# Redesigning a minibinder against a winged helix-turn-helix protein, one mutation at a time

The target is a bacterial winged helix-turn-helix domain-containing protein.

Target sequence: MNRPTTEAPVVSPASVASSGQPALPAAAPVLSKLDSALLNILVKDGRASFADIARQLGISRAHARARVQALQASGVIELFGAVINPEKLGQVVSTFLDIQVSPVALEAVAQELADCNEVVSLYIMSDLRSLHVHALTDSVPTFEAFVRRHLFNRPEILSVDCKTLLTRVKNRRGGARL

Starting binder: MLSEEERRERLKYELIDRLFSGMINAGLRANREAKNAGRFSAEELVEEMSRRFRARYERIERLFRR

Predicted starting complex, target first:
């Protein structure tokens, strides 16, 4: 069996899939040091080319591409996108909503709200009966429309506490565990 | 210690947060009452509440305008 090792491109087969590995272990996935270093490059520069990544890590371009594709396929890389500073777009209404939900509907309501473009982040909280939602709209009327459309007609939502978010002191870019 | 400007901004957003929370919860109550009654649309009530909400929001903004 040819295969799964982490090898230099010159002496390795084109695939980084390890040959000598027995039947794949049942162990939970472990983020390799190579993958961690690759992710650190991408969280700082999501437009880094495979050539740039390869140069920085001392691996082949093909190896870098394969690792990025694998990390995307497994969901470790969720997406590539621009991070927008809303303050540069003019007036915004940024709110934090603490939403109490009947427990039997918690996951359904969470998914429906997660599909809203106005929702920046959403967490099911540890009490298993509340959602913490950051909503961002470009005006008060737009915020009101969001509330009317997505909260008012859901009898499963029991109550909401709303707080305005003022200054964004830090925005986590997804690399905090790296 | 909060400065006068910080206390003013804190008061402004305390009022805005209460207004937003109040509007949302009043809308939730109106919709629950309509569903429980089975014969009642909350739509007109919710629309009137929205107009009052917008008017109150505009008043808060004017009061605290810099």
């Amino acid at each position: 069996m040819n295969r799964p090792t982490t090898e230099a491109p010159v002496v390795s087969p084109a695939s980084v899939a390890s040959s000598g590995q027995p039947a794949l272990p049942a162990a939970a996935p472990v983020l390799s040091k190579l993958d961690s270093a690759l992710l650190n490059i991408l969280v700082k520069d999501g437009r880094a080319s495979f050539a740039d990544i390869a140069r920085q890590l001392g691996i082949s371009r093909a190896h870098a591409r394969a690792r990025v594709q694998a990390l995307q396929a497994s969901g470790v890389i969720e997406l590539f996108g621009a991070v927008i500073n809303p303050e540069k777009l003019g007036q915004v209404v940024s709110t934090f909503l603490d939403i109490q939900v009947s427990p039997v509907a918690l996951e359904a309501v969470a998914q429906e709200l997660a599909d809203c473009n106005e929702v920046v982040s959403l967490y099911i909280m540890s009490d298993l009966r509340s959602l913490h939602v950051h909503a961002l709209t470009d005006s008060v009327p737009t915020f009101e429309a969001f509330v009317r459309r997505h909260l008012f007609n859901r009898p499963e939502i029991l109550s909401v506490d709303c707080k305005t978010l003022l200054t964004r002191v830090k925005n986590r870019r997804g690399g905090a565990r790296l | 210690m909060l400065s006068e400007e910080e206390r003013r901004e804190r008061l402004k957003y305390e009022l805005i947060d209460r207004l937003f929370s109040g509007m949302i919860n009043a809308g939730l109550r109106a919709n629950r009452e309509a569903k429980n009654a089975g014969r009642f649309s909350a739509e007109e009530l919710v629309e009137e509440m929205s107009r009052r909400f917008r008017a109150r929001y505009e008043r808060i903004e004017r009061l605290f305008r810099r």

Every structure and every binding outcome below was computed, and none has been measured in a lab.

## Arginine 32 to glutamine

Arg32 sat in the binder's first helix, where its side chain hydrogen-bonded to the backbone of the target's Leu158. The mutation kept a polar side chain but removed the positive charge.

With glutamine swapped in, the binder was predicted to bind just like the template, which stayed as it was. Gln32 lost the hydrogen bond and only grazed the target's Pro155. The bond to Leu158 was probably worth little to the predicted binding.

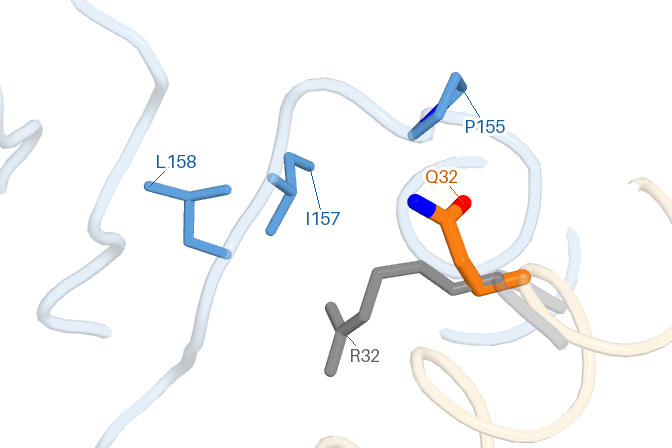
Arginine 32 to glutamine, with the old side chain in gray, the new one in orange and the target's Pro155, Ile157 and Leu158 in blue. Throughout, dashed lines are the polar contacts of just the one model drawn; the text goes by what most predictions agree on, which may be fewer bonds.

## Lysine 35 to proline

Lys35, further along the first helix, made light contact with the target's Pro155. Proline is shorter, uncharged and rigid.

With this mutation applied, predicted binding stayed flat, and the template was kept. Pro35 had no lasting contact with the target. Elsewhere, the binder's Ile24 reached the target's Phe143, while its Arg54 came near the target's Arg148, which carries the same charge. Position 35 seems to have had little at stake.

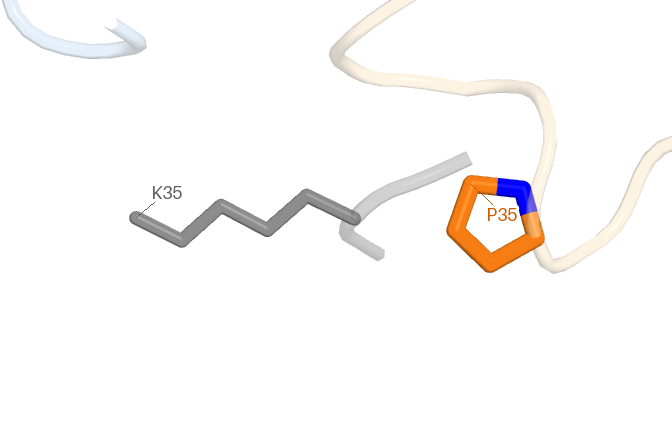
Lysine 35 to proline, with the old binder laid onto the new pose and no target residue close enough to be drawn.

## Asparagine 31 to lysine

Asn31, in the first helix, lay against the target's Phe152 and hydrogen-bonded to that residue's backbone. Lysine is longer and positively charged.

Predicted binding with Lys31 improved, and this mutant became the new template. Lys31 stayed against Phe152 but gave up the hydrogen bond, while the binder's Ile24 gained contact with the target's Phe143. The longer side chain may cover Phe152 better, but these contacts don't fully explain the gain.

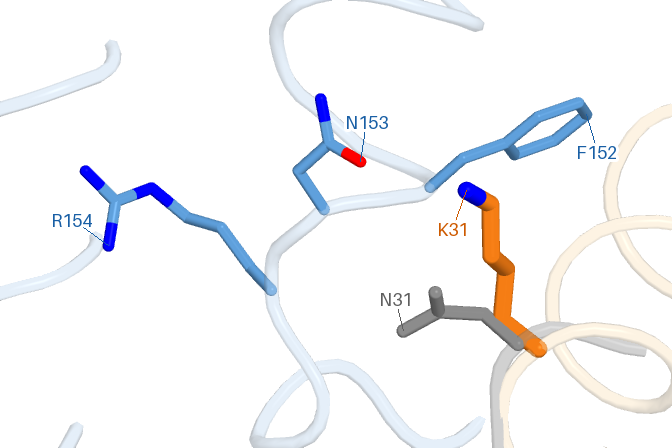
Asparagine 31 to lysine, beside the target's Phe152, Asn153 and Arg154.

## Tyrosine 13 to histidine

Tyr13, towards the start of the first helix, rested on the target's Thr164 and Leu166. Histidine is a smaller, more polar aromatic residue.

The verdict on this mutant was a predicted equivalent binder, so the Lys31 template stood. His13 kept its hold on Leu166 and formed a hydrogen bond with Thr164. The binder's Phe20 also picked up the target's Val140 and Thr164, and its Arg54 met Pro141. An aromatic ring of either kind seems to serve here.

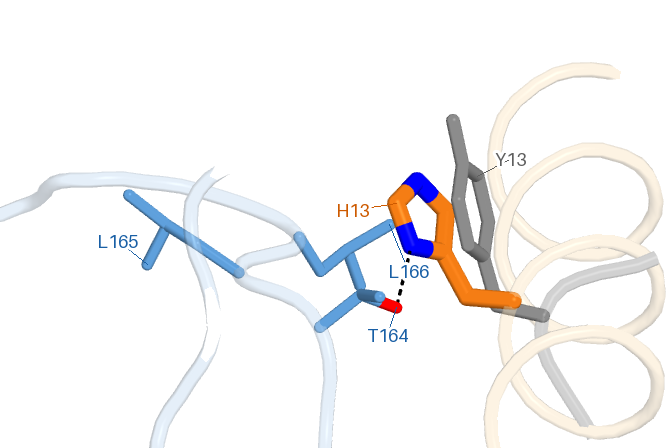
Tyrosine 13 to histidine, beside the target's Thr164, Leu165 and Leu166.

## Aspartate 17 to serine

Asp17, in the first helix, lay against the target's Lys163 and hydrogen-bonded to both the side chain and the backbone of Thr164. Serine can still hydrogen-bond, but it has no charge.

With serine swapped in, the binder came out weaker in the prediction, and the mutation was dropped. Ser17 kept every one of those contacts. The binder's Glu9 and Tyr13 even gained some, with Leu166, and with Thr164 and Leu165, respectively. What went missing was a negative charge beside the positively charged Lys163, which is the likeliest reason for the loss.

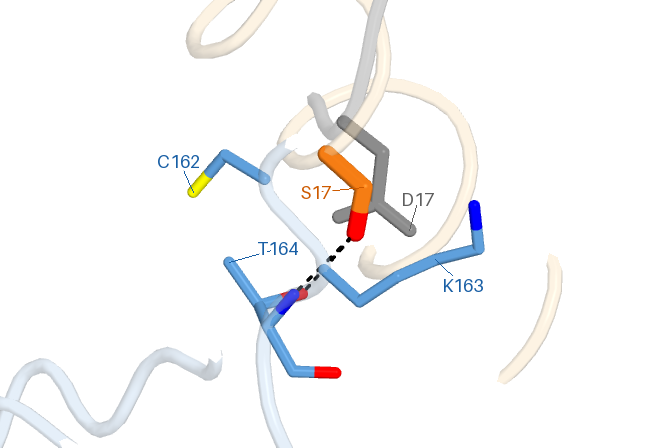
Aspartate 17 to serine, beside the target's Cys162, Lys163 and Thr164.

## Methionine 23 to phenylalanine

Met23, in the first helix, touched the target's Val147. Phenylalanine swaps a flexible hydrophobic chain for a flat aromatic ring.

With this mutation applied, predicted binding went up, and the template now carried both Lys31 and Phe23. Phe23 kept Val147 and added the target's Glu144 and Phe152, although the binder's Ile24 let go of Phe143. The broader hydrophobic contact probably accounts for the improvement.

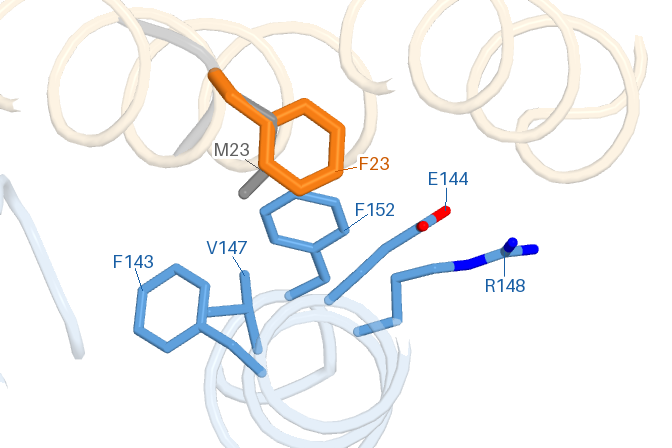
Methionine 23 to phenylalanine, beside the target's Phe143, Glu144, Val147, Arg148 and Phe152.

## Serine 21 to threonine

Ser21, in the first helix, hydrogen-bonded through its side chain to the backbone of the target's Cys162. Threonine keeps the hydroxyl and adds a methyl group.

Predicted binding with Thr21 held level, and the template did not change. The hydrogen bond to Cys162 survived, and the extra methyl made no new contact. Keeping the hydroxyl was probably what mattered.

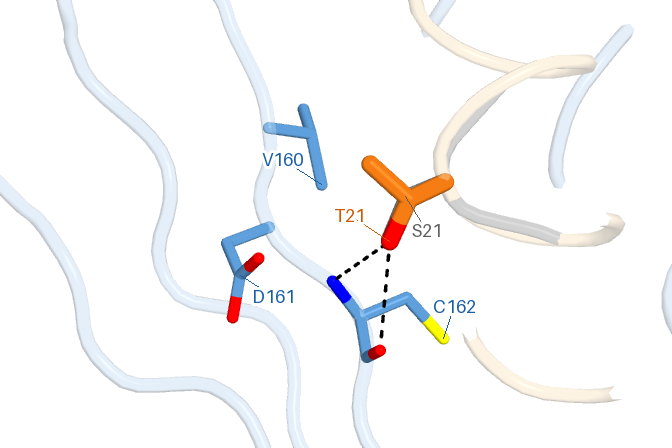
Serine 21 to threonine, beside the target's Val160, Asp161 and Cys162.

## Aspartate 17 to serine, on the Phe23 template

The same mutation was tried again, now with Phe23 in place. Asp17 still met the target's Lys163 and hydrogen-bonded to the side chain and backbone of Thr164.

The verdict was a predicted impaired binder, and Asp17 stayed in the template. Once more, serine preserved all the contacts of the old residue. The binder's Glu9, Tyr13 and Phe20 gained Leu166, Leu165 and Val93 of the target, without making up the loss. The missing charge opposite Lys163 remains the simplest explanation.

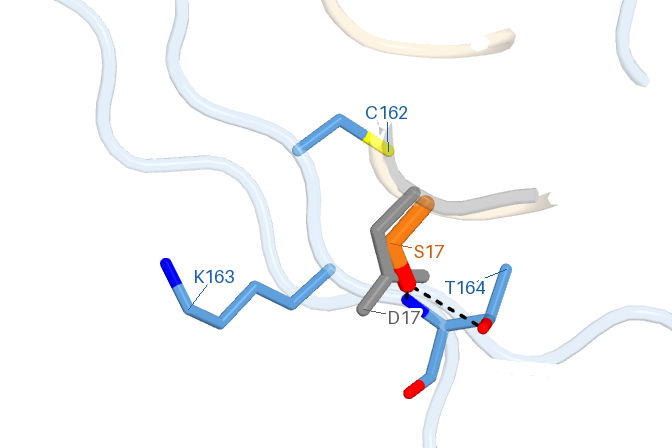
Aspartate 17 to serine on the later template, beside the target's Cys162, Lys163 and Thr164.

## Tyrosine 13 to phenylalanine

Tyr13 still rested on the target's Thr164 and Leu166. Phenylalanine keeps the ring but drops the hydroxyl.

With phenylalanine swapped in, the binder was expected to perform just like the template, which was retained. Phe13 stayed against Leu166 but no longer touched Thr164. The hydroxyl appears dispensable, in line with the histidine result.

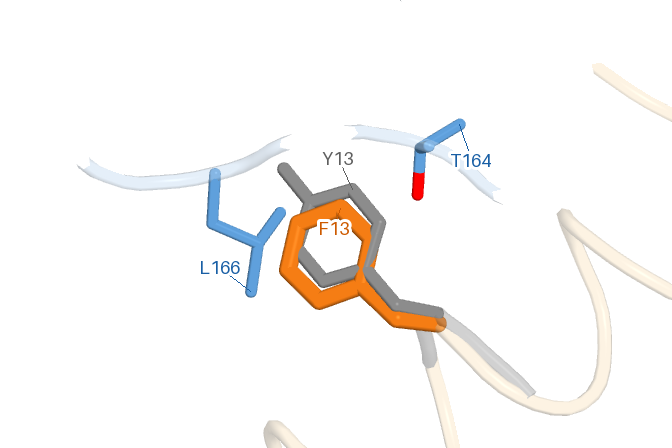
Tyrosine 13 to phenylalanine, beside the target's Thr164 and Leu166.

## Alanine 37 to aspartate

Ala37, near the end of the first helix, had no lasting contact with the target. Aspartate brought in a negative charge.

With this mutation applied, predicted binding stayed flat, and the template kept its alanine. Asp37 found no partner on the target either. The position is probably too far from the target for its side chain to matter much.

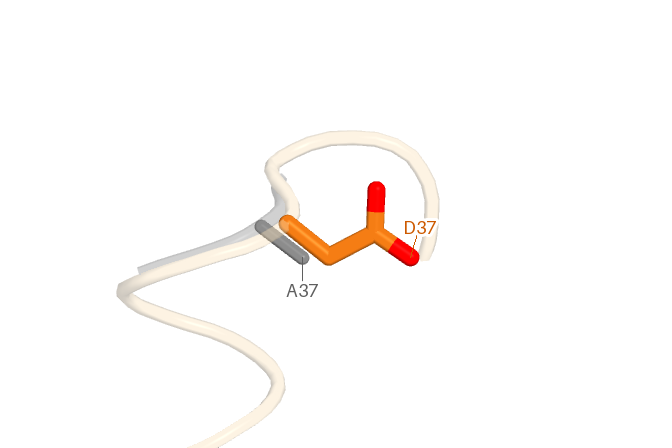
Alanine 37 to aspartate, with no target residue close enough to be drawn.

## Isoleucine 24 to tryptophan

Ile24, in the first helix, nestled against the target's Val147 and Val160. Tryptophan is also largely hydrophobic, but far bulkier.

Predicted binding with Trp24 worsened sharply, and the mutation was discarded. Trp24 itself touched more of the target: Val147, Arg148, Leu151, Phe152 and Val160. Its neighbors paid for that, as the binder's Phe23 lost Glu144 and Val147 and its Phe20 lost Thr95. New contacts from the binder's Arg10, Asp17 and Phe20 did not compensate. The tryptophan was probably too large for the space.

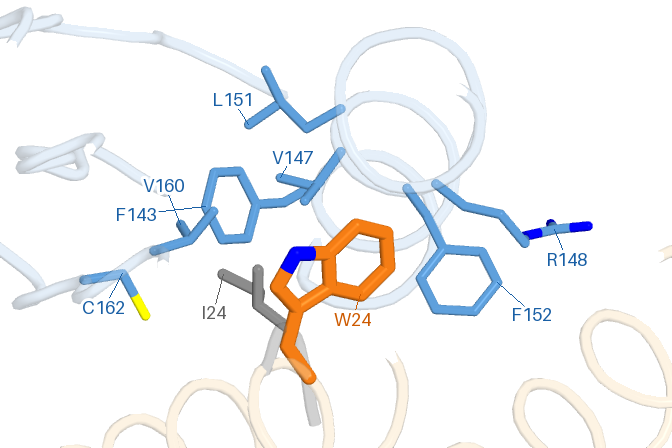
Isoleucine 24 to tryptophan, beside the target's Phe143, Val147, Arg148, Leu151, Phe152, Val160 and Cys162.

## Phenylalanine 23 to valine

Phe23, brought in by an earlier mutation, covered the target's Glu144, Val147 and Phe152. Valine is hydrophobic too, but much smaller.

The verdict was a badly impaired binder, by prediction, and Phe23 was kept. Val23 held on to none of those three residues, and the salt bridge between the binder's Glu47 and the target's Arg148 disappeared as well. Small gains by the binder's Asp17, Asn25 and Lys31 did not offset this. Valine is probably too short to fill the space.

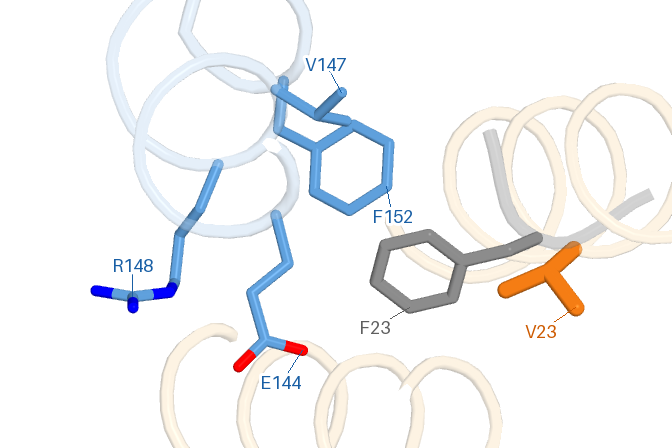
Phenylalanine 23 to valine, beside the target's Glu144, Val147, Arg148 and Phe152.

## Arginine 32 to methionine

On this template, Arg32 only brushed the target's Ile157 and Leu158. Methionine replaced its charge with a hydrophobic chain.

With methionine swapped in, the binder was predicted to match the template, which carried on unchanged. Met32 made no lasting contact with the target. With so little contact to lose, a level result is unsurprising.

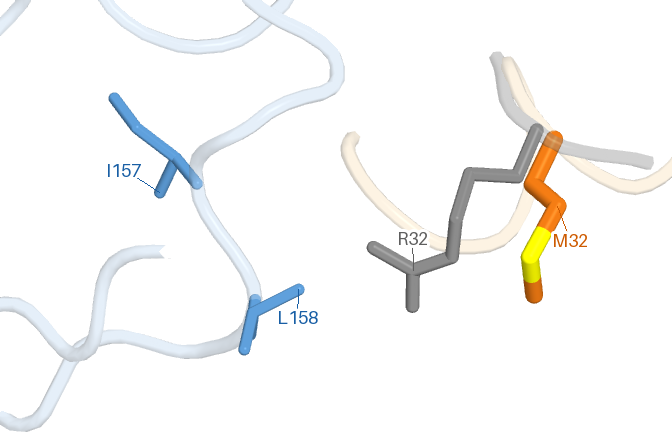
Arginine 32 to methionine, beside the target's Ile157 and Leu158.

## Glutamate 43 to aspartate

Glu43, in the binder's second helix, had no lasting contact with the target. Aspartate keeps the negative charge on a shorter side chain.

With this mutation applied, predicted binding did not move, and Glu43 remained in the template. Asp43 made no lasting contact either, so the change in length probably had nothing to act on.

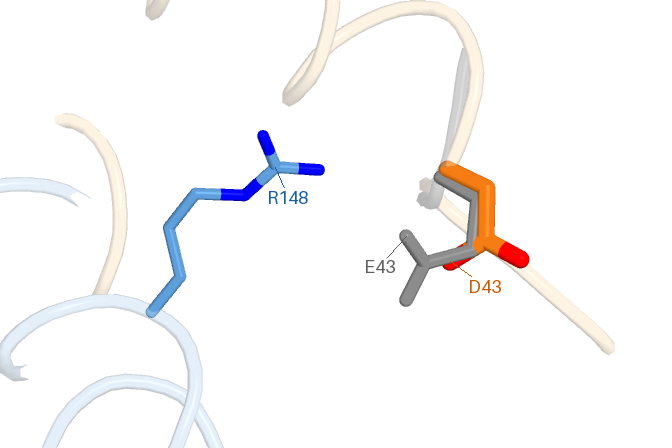
Glutamate 43 to aspartate, with the target's Arg148 drawn nearby.

## Isoleucine 16 to proline

Ile16, in the first helix, lightly touched the target's Thr164. Proline lacks the backbone hydrogen that helices use for their internal bonding.

Predicted binding with Pro16 fell a long way, and the template kept its isoleucine. The light touch on Thr164 was gone, but that alone seems too small a loss to explain the drop. More likely, proline disturbed the helix that carries much of the interface.

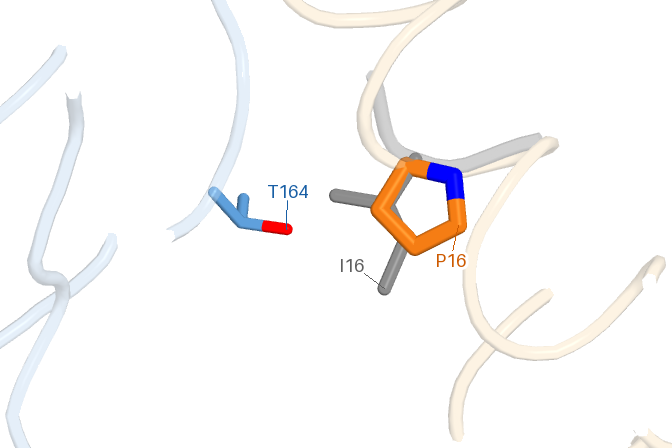
Isoleucine 16 to proline, beside the target's Thr164.

## Glutamate 43 to glutamine

Glu43 came up again, still without a lasting contact. Glutamine is close to it in size but carries no charge.

The verdict was a predicted equivalent binder, and the template stayed put. Gln43 made no lasting contact with the target. Neither the charge nor the length of this side chain seems to count for much.

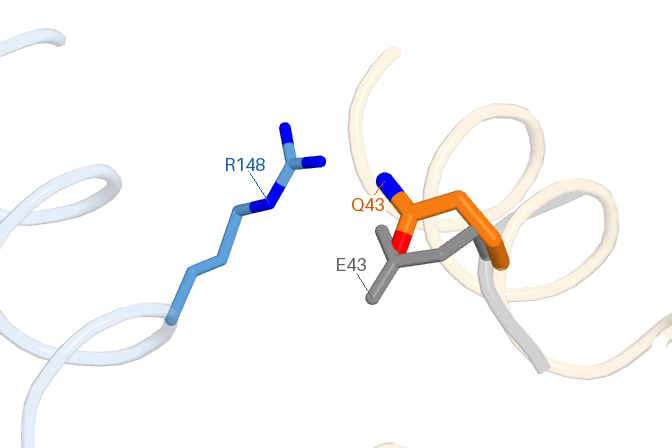
Glutamate 43 to glutamine, with the target's Arg148 drawn nearby.

## Aspartate 17 to methionine

Asp17 still lay against the target's Lys163, with hydrogen bonds to the side chain and backbone of Thr164. Methionine is hydrophobic and uncharged.

With methionine swapped in, the binder ended up far weaker in the prediction, and Asp17 was retained. Met17 still touched Lys163 but lost both hydrogen bonds. The binder's Glu9 gained Leu166, and its Ile24 gained Phe143 and Cys162, to no evident benefit. Losing the charge and the hydrogen bonds together probably explains the large drop.

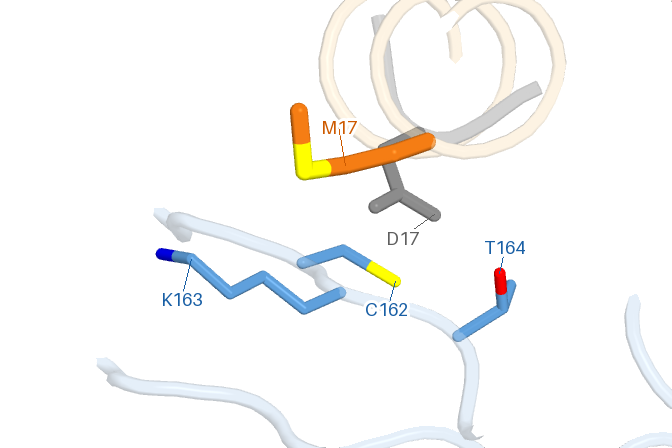
Aspartate 17 to methionine, beside the target's Cys162, Lys163 and Thr164.

## Arginine 32 to lysine

Arg32 still only brushed the target's Ile157 and Leu158. Lysine preserves the positive charge on a different side chain.

With this mutation applied, predicted binding stayed flat, and Arg32 was left in place. Lys32 settled against the target's Pro155, which apparently added nothing of note. Position 32 seems tolerant of quite different chemistry.

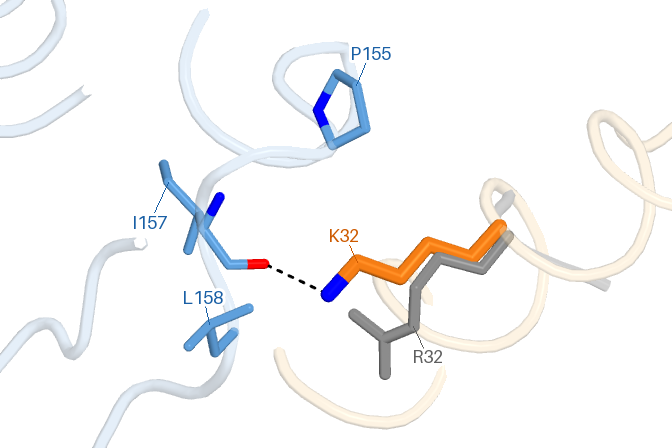
Arginine 32 to lysine, beside the target's Pro155, Ile157 and Leu158.

## The final design

The best design was the template carrying two mutations, asparagine 31 to lysine and methionine 23 to phenylalanine. It was predicted to bind far better than the starting binder. In its final pose, Lys31 also hydrogen-bonds to the target's Asn153.

Final binder: MLSEEERRERLKYELIDRLFSGFINAGLRAKREAKNAGRFSAEELVEEMSRRFRARYERIERLFRR

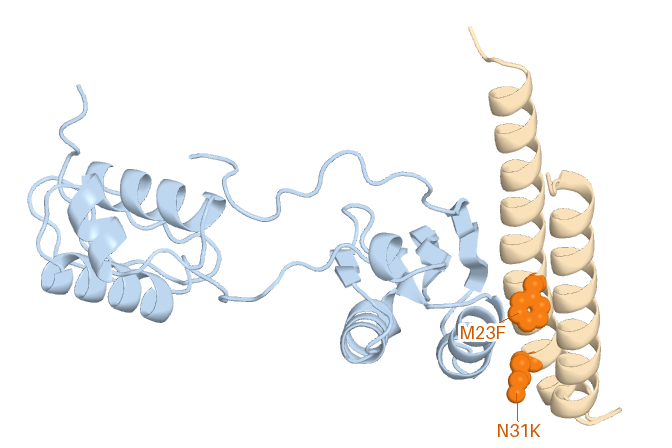
The whole final complex, with the target in pale blue, the binder in pale orange and the side chains that differ from the start as orange spheres.

## What this target wants from a binder

The predictions favor a first helix that stays intact and presents a hydrophobic face to the target. At position 23 they favor a large aromatic: phenylalanine beat methionine, and valine fell far behind. At position 24 they favor isoleucine over tryptophan, whose bulk seemed to push neighboring side chains off their contacts.

Position 17 calls for aspartate, close to the target's Lys163 and Thr164. Serine was worse even with its contacts intact, and methionine was far worse, which points to the negative charge, probably helped by hydrogen bonding. At position 31, lysine was preferred to asparagine, though the reason is less clear.

Other positions are more forgiving. Position 13 accepted three aromatic residues, all touching the target's Leu166, and position 21 accepted either hydroxyl residue. Positions 32 and 43 tolerated every change tried, as did 35 and 37 with one change each, so they look like poor places to seek stronger predicted binding.

The second helix supplies Val46, Glu47, Ser50, Phe53, Arg54 and Tyr57, which face the target's Val140, Glu144, Arg148 and Phe152. None of these was mutated, so their importance is inferred from contacts alone. Keeping their hydrophobic and charged pairings is the cautious choice.

The things to avoid are proline in the middle of the first helix, an uncharged residue at 17, a small side chain at 23 and an oversized one at 24. A higher count of contacts is not a reliable guide either: both the serine 17 and tryptophan 24 mutants gained contacts and were still predicted to bind less well.